Side-chain replacements in a minibinder against adenylate kinase

The target was adenylate kinase from the Terrabacteria group: MRLILVGPPGAGKGTQAVHLASHFAIPHISTGDIFRLNLKNGTPLGIQAKSFMDNGNLVPDSVTNEMVRDRFTHGDVGNGFLLDGYPRNVGQAEFLNNALTAANTPLDVVLELKIENEAIIKRLSSRRTCRDCGKIYSDTAKKCESCDGELYQREDDKAEVIKHRLDVYAEQTAPIIDFYQKTGLLKSISALGEVSDISKRAIATLTNGN

The starting design was a 68-residue minibinder: QNYYTDEEFEKIVEFYYEIYILLFGEHGDKKLWELFKKELRHEEDEIDDMDPSEIFFKFLKFKKRKLQ

Here is the predicted structure of the unmutated complex.
Amino acid sequence: MRLILVGPPGAGKGTQAVHLASHFAIPHISTGDIFRLNLKNGTPLGIQAKSFMDNGNLVPDSVTNEMVRDRFTHGDVGNGFLLDGYPRNVGQAEFLNNALTAANTPLDVVLELKIENEAIIKRLSSRRTCRDCGKIYSDTAKKCESCDGELYQREDDKAEVIKHRLDVYAEQTAPIIDFYQKTGLLKSISALGEVSDISKRAIATLTNGN
Amino acid sequence: QNYYTDEEFEKIVEFYYEIYILLFGEHGDKKLWELFKKELRHEEDEIDDMDPSEIFFKFLKFKKRKLQ
Repeated sequence: MRLILVGPPGAGKGTQAVHLASHFAIPHISTGDIFRLNLKNGTPLGIQAKSFMDNGNLVPDSVTNEMVRDRFTHGDVGNGFLLDGYPRNVGQAEFLNNALTAANTPLDVVLELKIENEAIIKRLSSRRTCRDCGKIYSDTAKKCESCDGELYQREDDKAEVIKHRLDVYAEQTAPIIDFYQKTGLLKSISALGEVSDISKRAIATLTNGN
Repeated sequence: QNYYTDEEFEKIVEFYYEIYILLFGEHGDKKLWELFKKELRHEEDEIDDMDPSEIFFKFLKFKKRKLQ
């Protein structure tokens, strides 16, 4: 199983990635993992990436793309992978498609976690944060259960801010969704409900080959 | 809506701190990084979507705020 996850802020993508990677017995690979390996091992790509970041710049796609290509030459991805945080634009999606096709290991599926903006806004704007430990609670909680600290709503959890984040996500993700839809790789599931219910829907969708 | 257990979250924080040390070699920033952990906990649902450089730029901004 060669799988990519996509979804908006608040969809629970990270939690689902852990469950799906475990279920299919495939490595969960993030851009963070790829970055760490290249930095730790002192690779030429890691040295280039470090130079950009030392100067306060984002790492260019040319470097990130080659790190991703190199990652798929490792022995642990022979039976598949769950890739997270890449691609972030259509150019990266095209690069990935070409690299995996050239390796005769094409993607099996891109799984989209779908949830309405109103549901995300409600979910995230109801968050309360402990000032002392940072743990997250619902808006019905009075105090932190861990350290008895004051709970407050962060500015980033106000509906207006969440709406802007969702607009940015839609602008960045719509071209990637269109790319994978045209190739027939896109499958979508509802991200509403409990974590376990979402996982069951995802597994059913991925195992039915639809 | 907690996406990670406390144990899972501590592993994520340790992972990003290791990358930070590989990039900047700053051992004296450990105390500030522990305070920054609260910021990361709040955004735990988006950590996997961030470019690794975004997390470190967020920490650098956090560090500037604390020095003011």

The site included the target's glycine-rich loop around P9 and G10, a largely nonpolar patch at F35, M53 and L58, and the basic residues K13, R36, R88, R127, R154 and R165. All three binder helices reached it. The structures and outcomes described here were computed, and none was tested experimentally.

Each mutant was made from, and compared with, the incumbent, the best design at that point. Residues below belong to the binder unless assigned to the target.

1. Y4L/R41L/M50Y altered residues that only grazed the target: Y4 at target G14, R41 at target G134 and I136, and M50 at target R88. Predicted affinity fell. The mutant could not be placed reliably on the target, a result such light contacts did not explain.

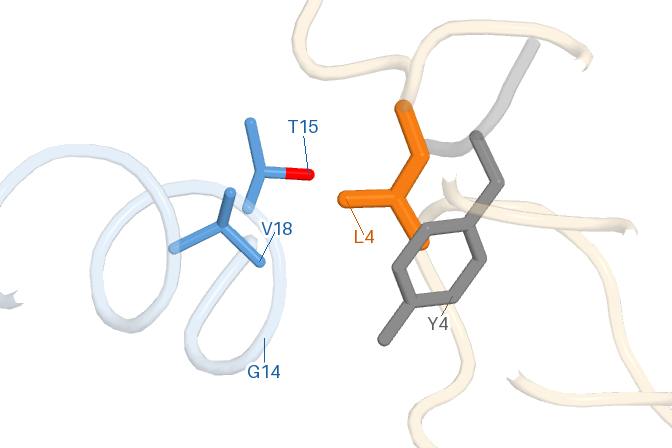
Y4L beside target G14, T15 and V18, with the old side chain gray, the new one orange and target residues blue. Only one of the repeated predictions is pictured each time, with dashes for its possible hydrogen bonds; the text counts only contacts that most of the models share.

2. In Q1Y/E39Q/S53V, Q1 had lacked a steady partner, E39 had formed a salt bridge with target R154, and S53 had rested against target M53. The combination was predicted to be deleterious. No dependable complex emerged, perhaps because a charge pair was removed or branched valine fitted poorly in helix 3.

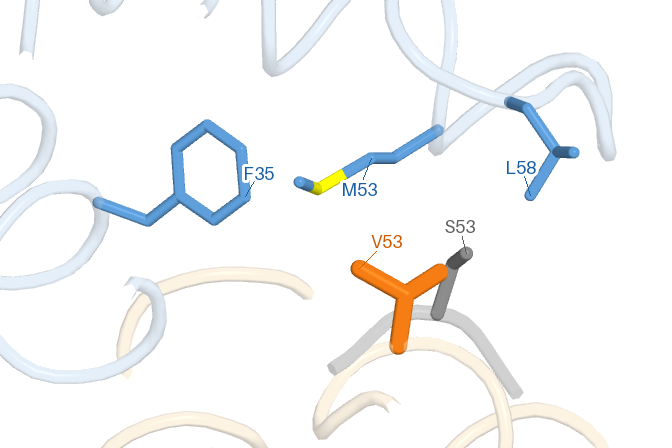
S53V with target F35, M53 and L58.

3. L23A/K38E/H42Y changed helices 1 and 2. L23 had touched target L39, K50 and M53, K38 had hydrogen-bonded to the target D132 backbone, and H42 had bonded to target R127, T129, R154 and D157. Predicted affinity rose sharply, and this mutant became the incumbent. Y42 kept the backbone bond to target R127, bonded to target R154, and lay against both that arginine and target D157. The A23 backbone bonded to target K50, F24 now met target M53, and E38 made little contact. The larger ring plausibly suited the arginine's flat face, although the three contributions could not be separated.

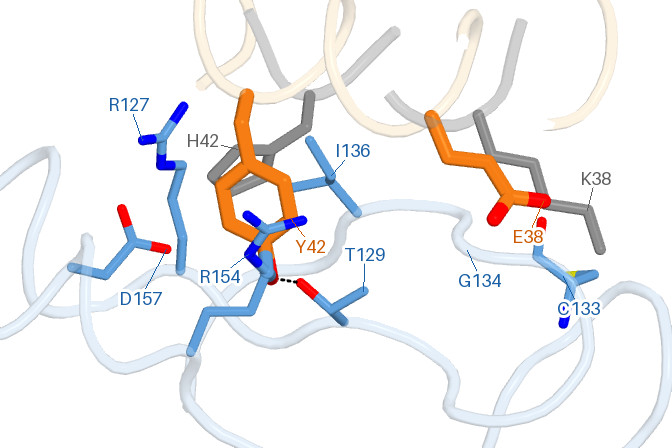
H42Y and K38E with target R127, C133, G134, R154 and D157.

4. Y42Q/E46Y/D49N replaced that tyrosine and two acids, E46 paired with target R165 and D49 with target K13. By the model, binding became less likely. Q42 retained only packing against target R154, Y46 lay on target P9 and R165, and N49 bonded to the target G7 backbone. These contacts apparently did not repay the lost charge pairs and the hydrogen bonds of Y42.

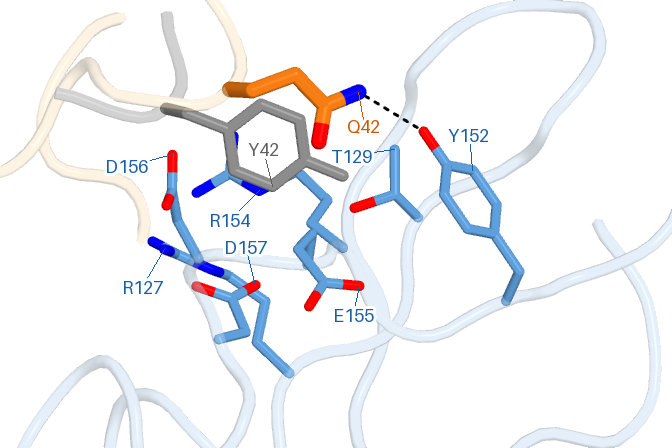
Y42Q with target R127, R154, D156 and D157.

5. Before Q1M/F24N/P52L, Q1 had no regular contact, F24 leaned on target M53, and P52 sat against target T31, G32 and F35. The replacements were predicted to diminish binding greatly. M1 reached target R123, but N24 merely brushed the surface, and L52 met target F35 and M53 while S53 lost its contact with that methionine. Removing the ring and enlarging the compact proline probably spoiled the nonpolar fit.

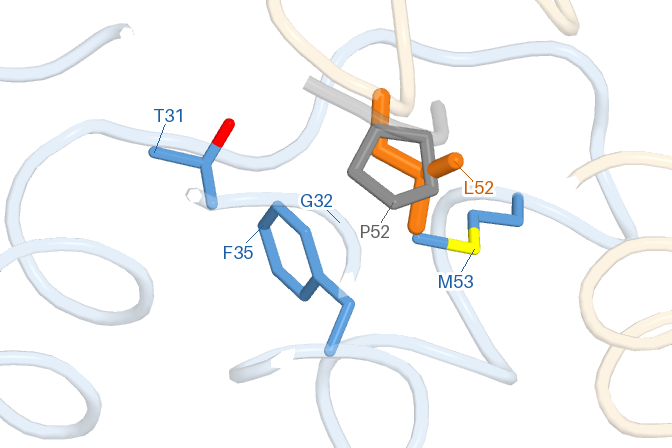
P52L with target T31, G32, F35 and M53.

6. F15Q/I19T/Y42E exchanged two helix 1 residues that covered target G32 and R36, along with the tyrosine at target R154 and D157. Predicted affinity dropped steeply, and the binding position became uncertain. Smaller polar groups may have weakened helix 1 packing, and E42 may have been repelled by target D157.

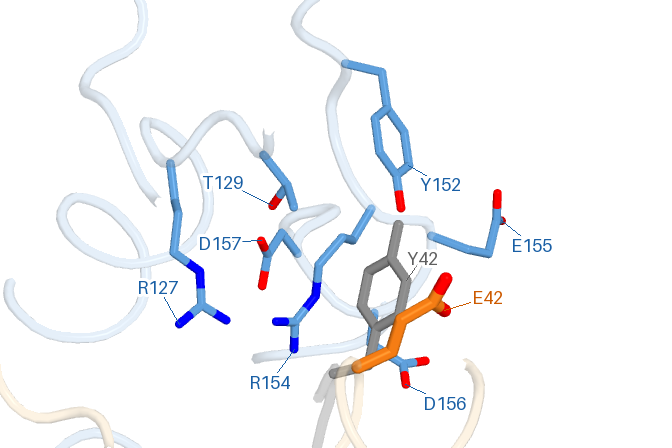
Y42E with target R127, R154, D156 and D157.

7. In A23G/D45L/F57L, the A23 backbone had bonded to target K50, D45 had engaged the target G10 backbone and target R165, and F57 had touched target L58. The model rated the mutant far less likely to bind and found no convincing placement. Leucine could not reproduce the carboxylate's polar interactions, a likely cost, and glycine may have loosened helix 1.

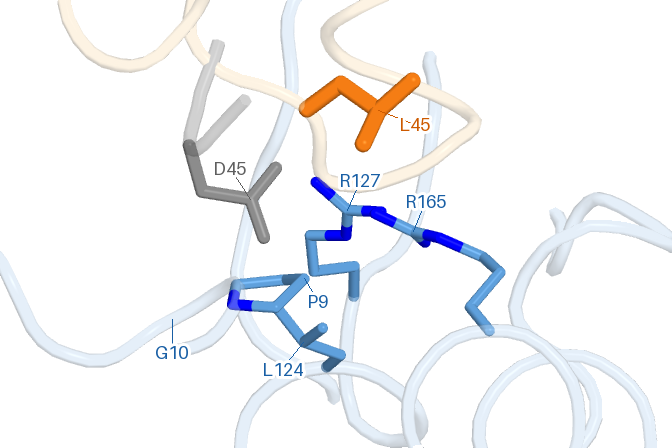
D45L, overlaid on the earlier design's pose, with target P9, G10, L124, R127 and R165.

8. D48T/D51S/E54Q neutralized three acids: D48 had bonded to the target G14 backbone, D51 had touched target F35, and E54 had paired with target R88. The predicted effect was strongly deleterious. T48 and S51 scarcely reached the target, while Q54 kept only its contact with target L58. The lost interactions seemingly outweighed any relief of repulsion between D48 and nearby target D84.

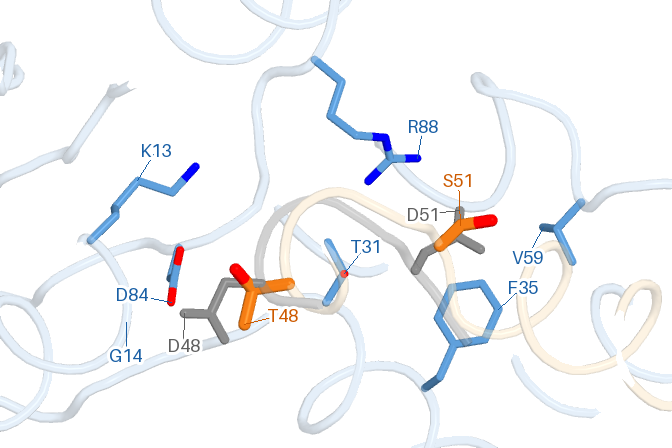
D48T and D51S with target K13, G14, F35, D84 and R88.

9. D6S/I19V/D51E involved D6, which had no lasting contact, I19 on target G32 and R36, and D51 on target F35. Computed affinity declined. V19 touched only target R36, and E51 added contact with target R88, but D48 lost its bond to target G14 and P52 left target G32. Even conservative changes of length may have disturbed a close fit.

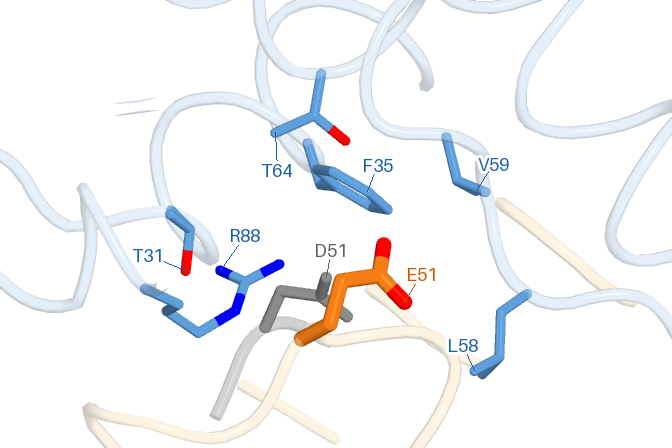
D51E with target T31, F35, L58 and R88.

10. In H27N/E46F/F57Y, H27 had lacked a steady partner, E46 had touched target P9 and paired with target R165, and F57 had rested on target L58. The set was predicted to be beneficial and was carried forward as the incumbent. F46 nestled among target P9, L124 and R165, while E43 formed a salt bridge to that arginine. N27 remained free, Y57 kept the same partner, and D45 gained a backbone-to-backbone bond with target G10. The likeliest gain was nonpolar packing by F46, with a neighbor supplying the charge, though no mutant isolated it.

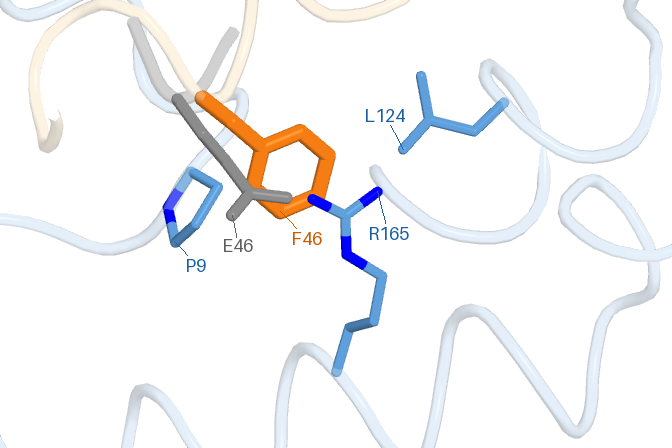
E46F with target P9, L124 and R165.

11. L22N/S53W/E54W affected L22, which lay on target R36, L39 and K40, S53, which bonded to the target V59 backbone, and E54, the partner of target R88. Predicted binding was greatly diminished, with no trustworthy complex. Adjacent tryptophans probably crowded the helix 3 interface, while asparagine offered less nonpolar surface than leucine.

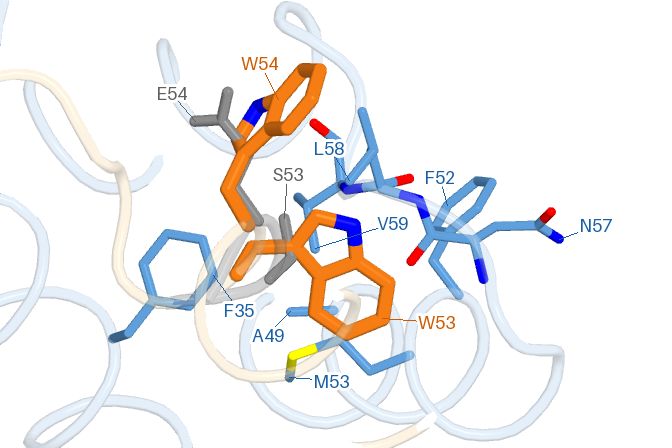
S53W and E54W, overlaid on the earlier design's pose, with target F35, M53, L58 and V59.

12. Y42A/E43S/F46Y lay wholly in helix 2. Y42 had engaged target R127, R154, D156 and D157, E43 had paired with target R165, and F46 had touched target P9, L124 and R165. A large fall in predicted affinity followed. A42 hardly met the target, S43 bonded to target R165 only through its backbone, and Y46 traded target L124 for target Y169. Losing the ring at 42 and the charge at 43 may both have mattered.

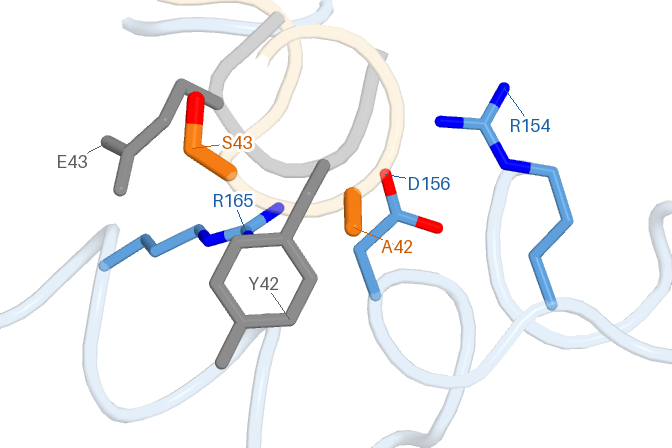
Y42A and E43S with target R154, D156 and R165, the old binder overlaid on the new pose.

13. Y4N/E38R/M50W changed residues in glancing contact: Y4 with target G14 and T15, E38 with target G134, and M50 with target T31 and R88. This mutant was much less likely to bind, by the model. R38 bonded to the target D132 backbone, and N4 and W50 stayed marginal. Elsewhere, E18 lost its salt bridge to target R36, and both Y42 and D45 lost hydrogen bonding, suggesting an indirect disturbance of the interface.

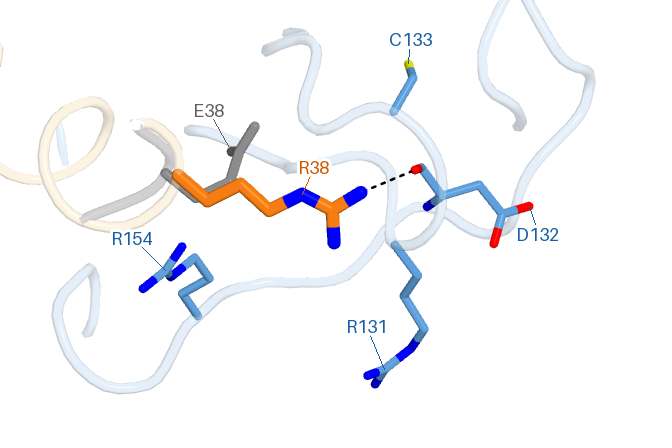
E38R with target R131, D132, C133 and R154, the old binder overlaid on the new pose.

14. F15L/Y42H/F46Y exchanged three aromatics: F15 on target G32, D33 and R36, Y42 on target R154, D156 and D157, and F46 on target P9, L124 and R165. It was predicted to be highly deleterious. L15 kept the same partners, but H42 lost target D156 and D157 despite bonding to target T129 and R154, and Y46 again missed target L124. Histidine probably filled its site less well, and the hydroxyl at 46 may have suited nonpolar surroundings poorly.

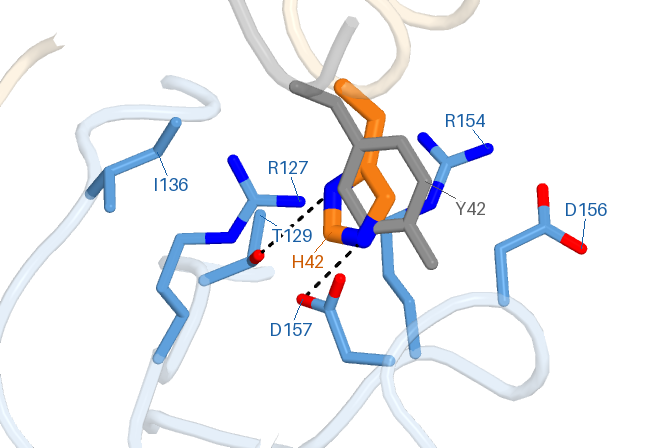
Y42H with target R127, T129, R154, D156 and D157.

15. Y42A/E43M/P52M removed the tyrosine bonded to target D157, the acid paired with target R165, and the proline against target T31, G32 and F35. Modelled affinity fell substantially. A42 touched only target R154, M43 skimmed target D156, and M52 lacked the contact with target T31. As in mutant 12, E39 also lost its salt bridge, consistent with weaker anchoring of helix 2.

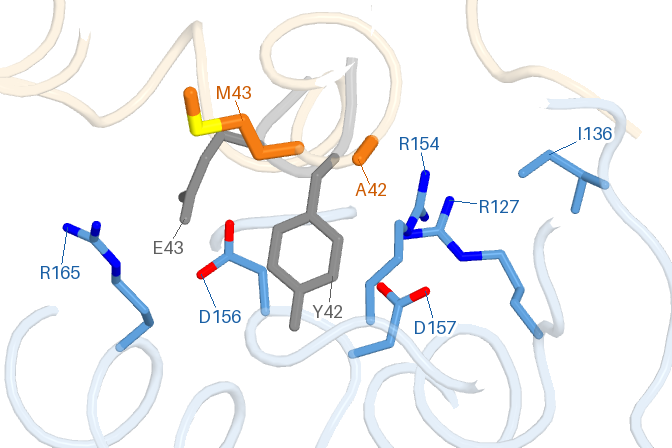
Y42A and E43M with target R127, R154, D156, D157 and R165.

16. In Y3T/I19M/F46D, Y3 had covered target G10 and G12, I19 target G32 and R36, and F46 target P9, L124 and R165. The replacements were predicted to diminish binding severely, and no well-defined complex formed. Losing both rings and putting a short acid in a partly nonpolar pocket were plausible causes.

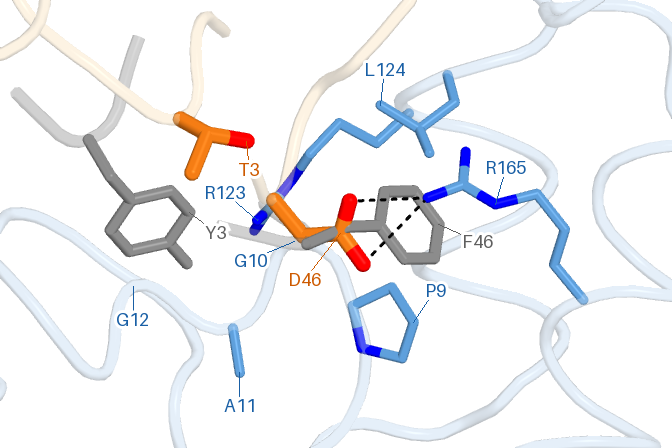
Y3T and F46D with target P9, G10, G12, L124 and R165.

The best design was mutant 10, which carried L23A/H27N/K38E/H42Y/E46F/F57Y and had a confidently modelled interface and far better predicted binding than the start: QNYYTDEEFEKIVEFYYEIYILAFGENGDKKLWELFKEELRYEEDFIDDMDPSEIFYKFLKFKKRKLQ

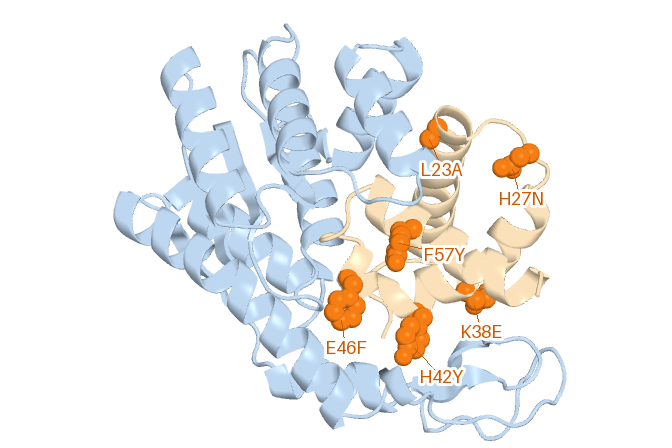
The final complex, with the target pale blue, the binder pale orange and side chains that differ from the start as orange spheres.

Because replacements always came together, the preferences of single positions remained inferences. The predictions favored two aromatic anchors on helix 2: tyrosine at 42, offering a ring and hydrogen bonding around target R154 and D157, and phenylalanine at 46, against target P9, L124 and R165. Around these they favored acids facing the target's basic residues: E18 at target R36, E39 at target R154, E43 at target R165, D45 at target R123, D48 and D49 near target K13, and D51 and E54 at target R88.

The favored interface also placed Y3 on the target's glycine-rich loop, nonpolar F15, I19 and L22 around target R36, and aromatics at 24, 56 and 57 on target M53 and L58, with compact P52 and S53 alongside. The predictions argued against enlarging 52 or 53, neutralizing the acids at 45 and from 48 to 54, giving up Y42, or replacing the packing residues with small polar ones.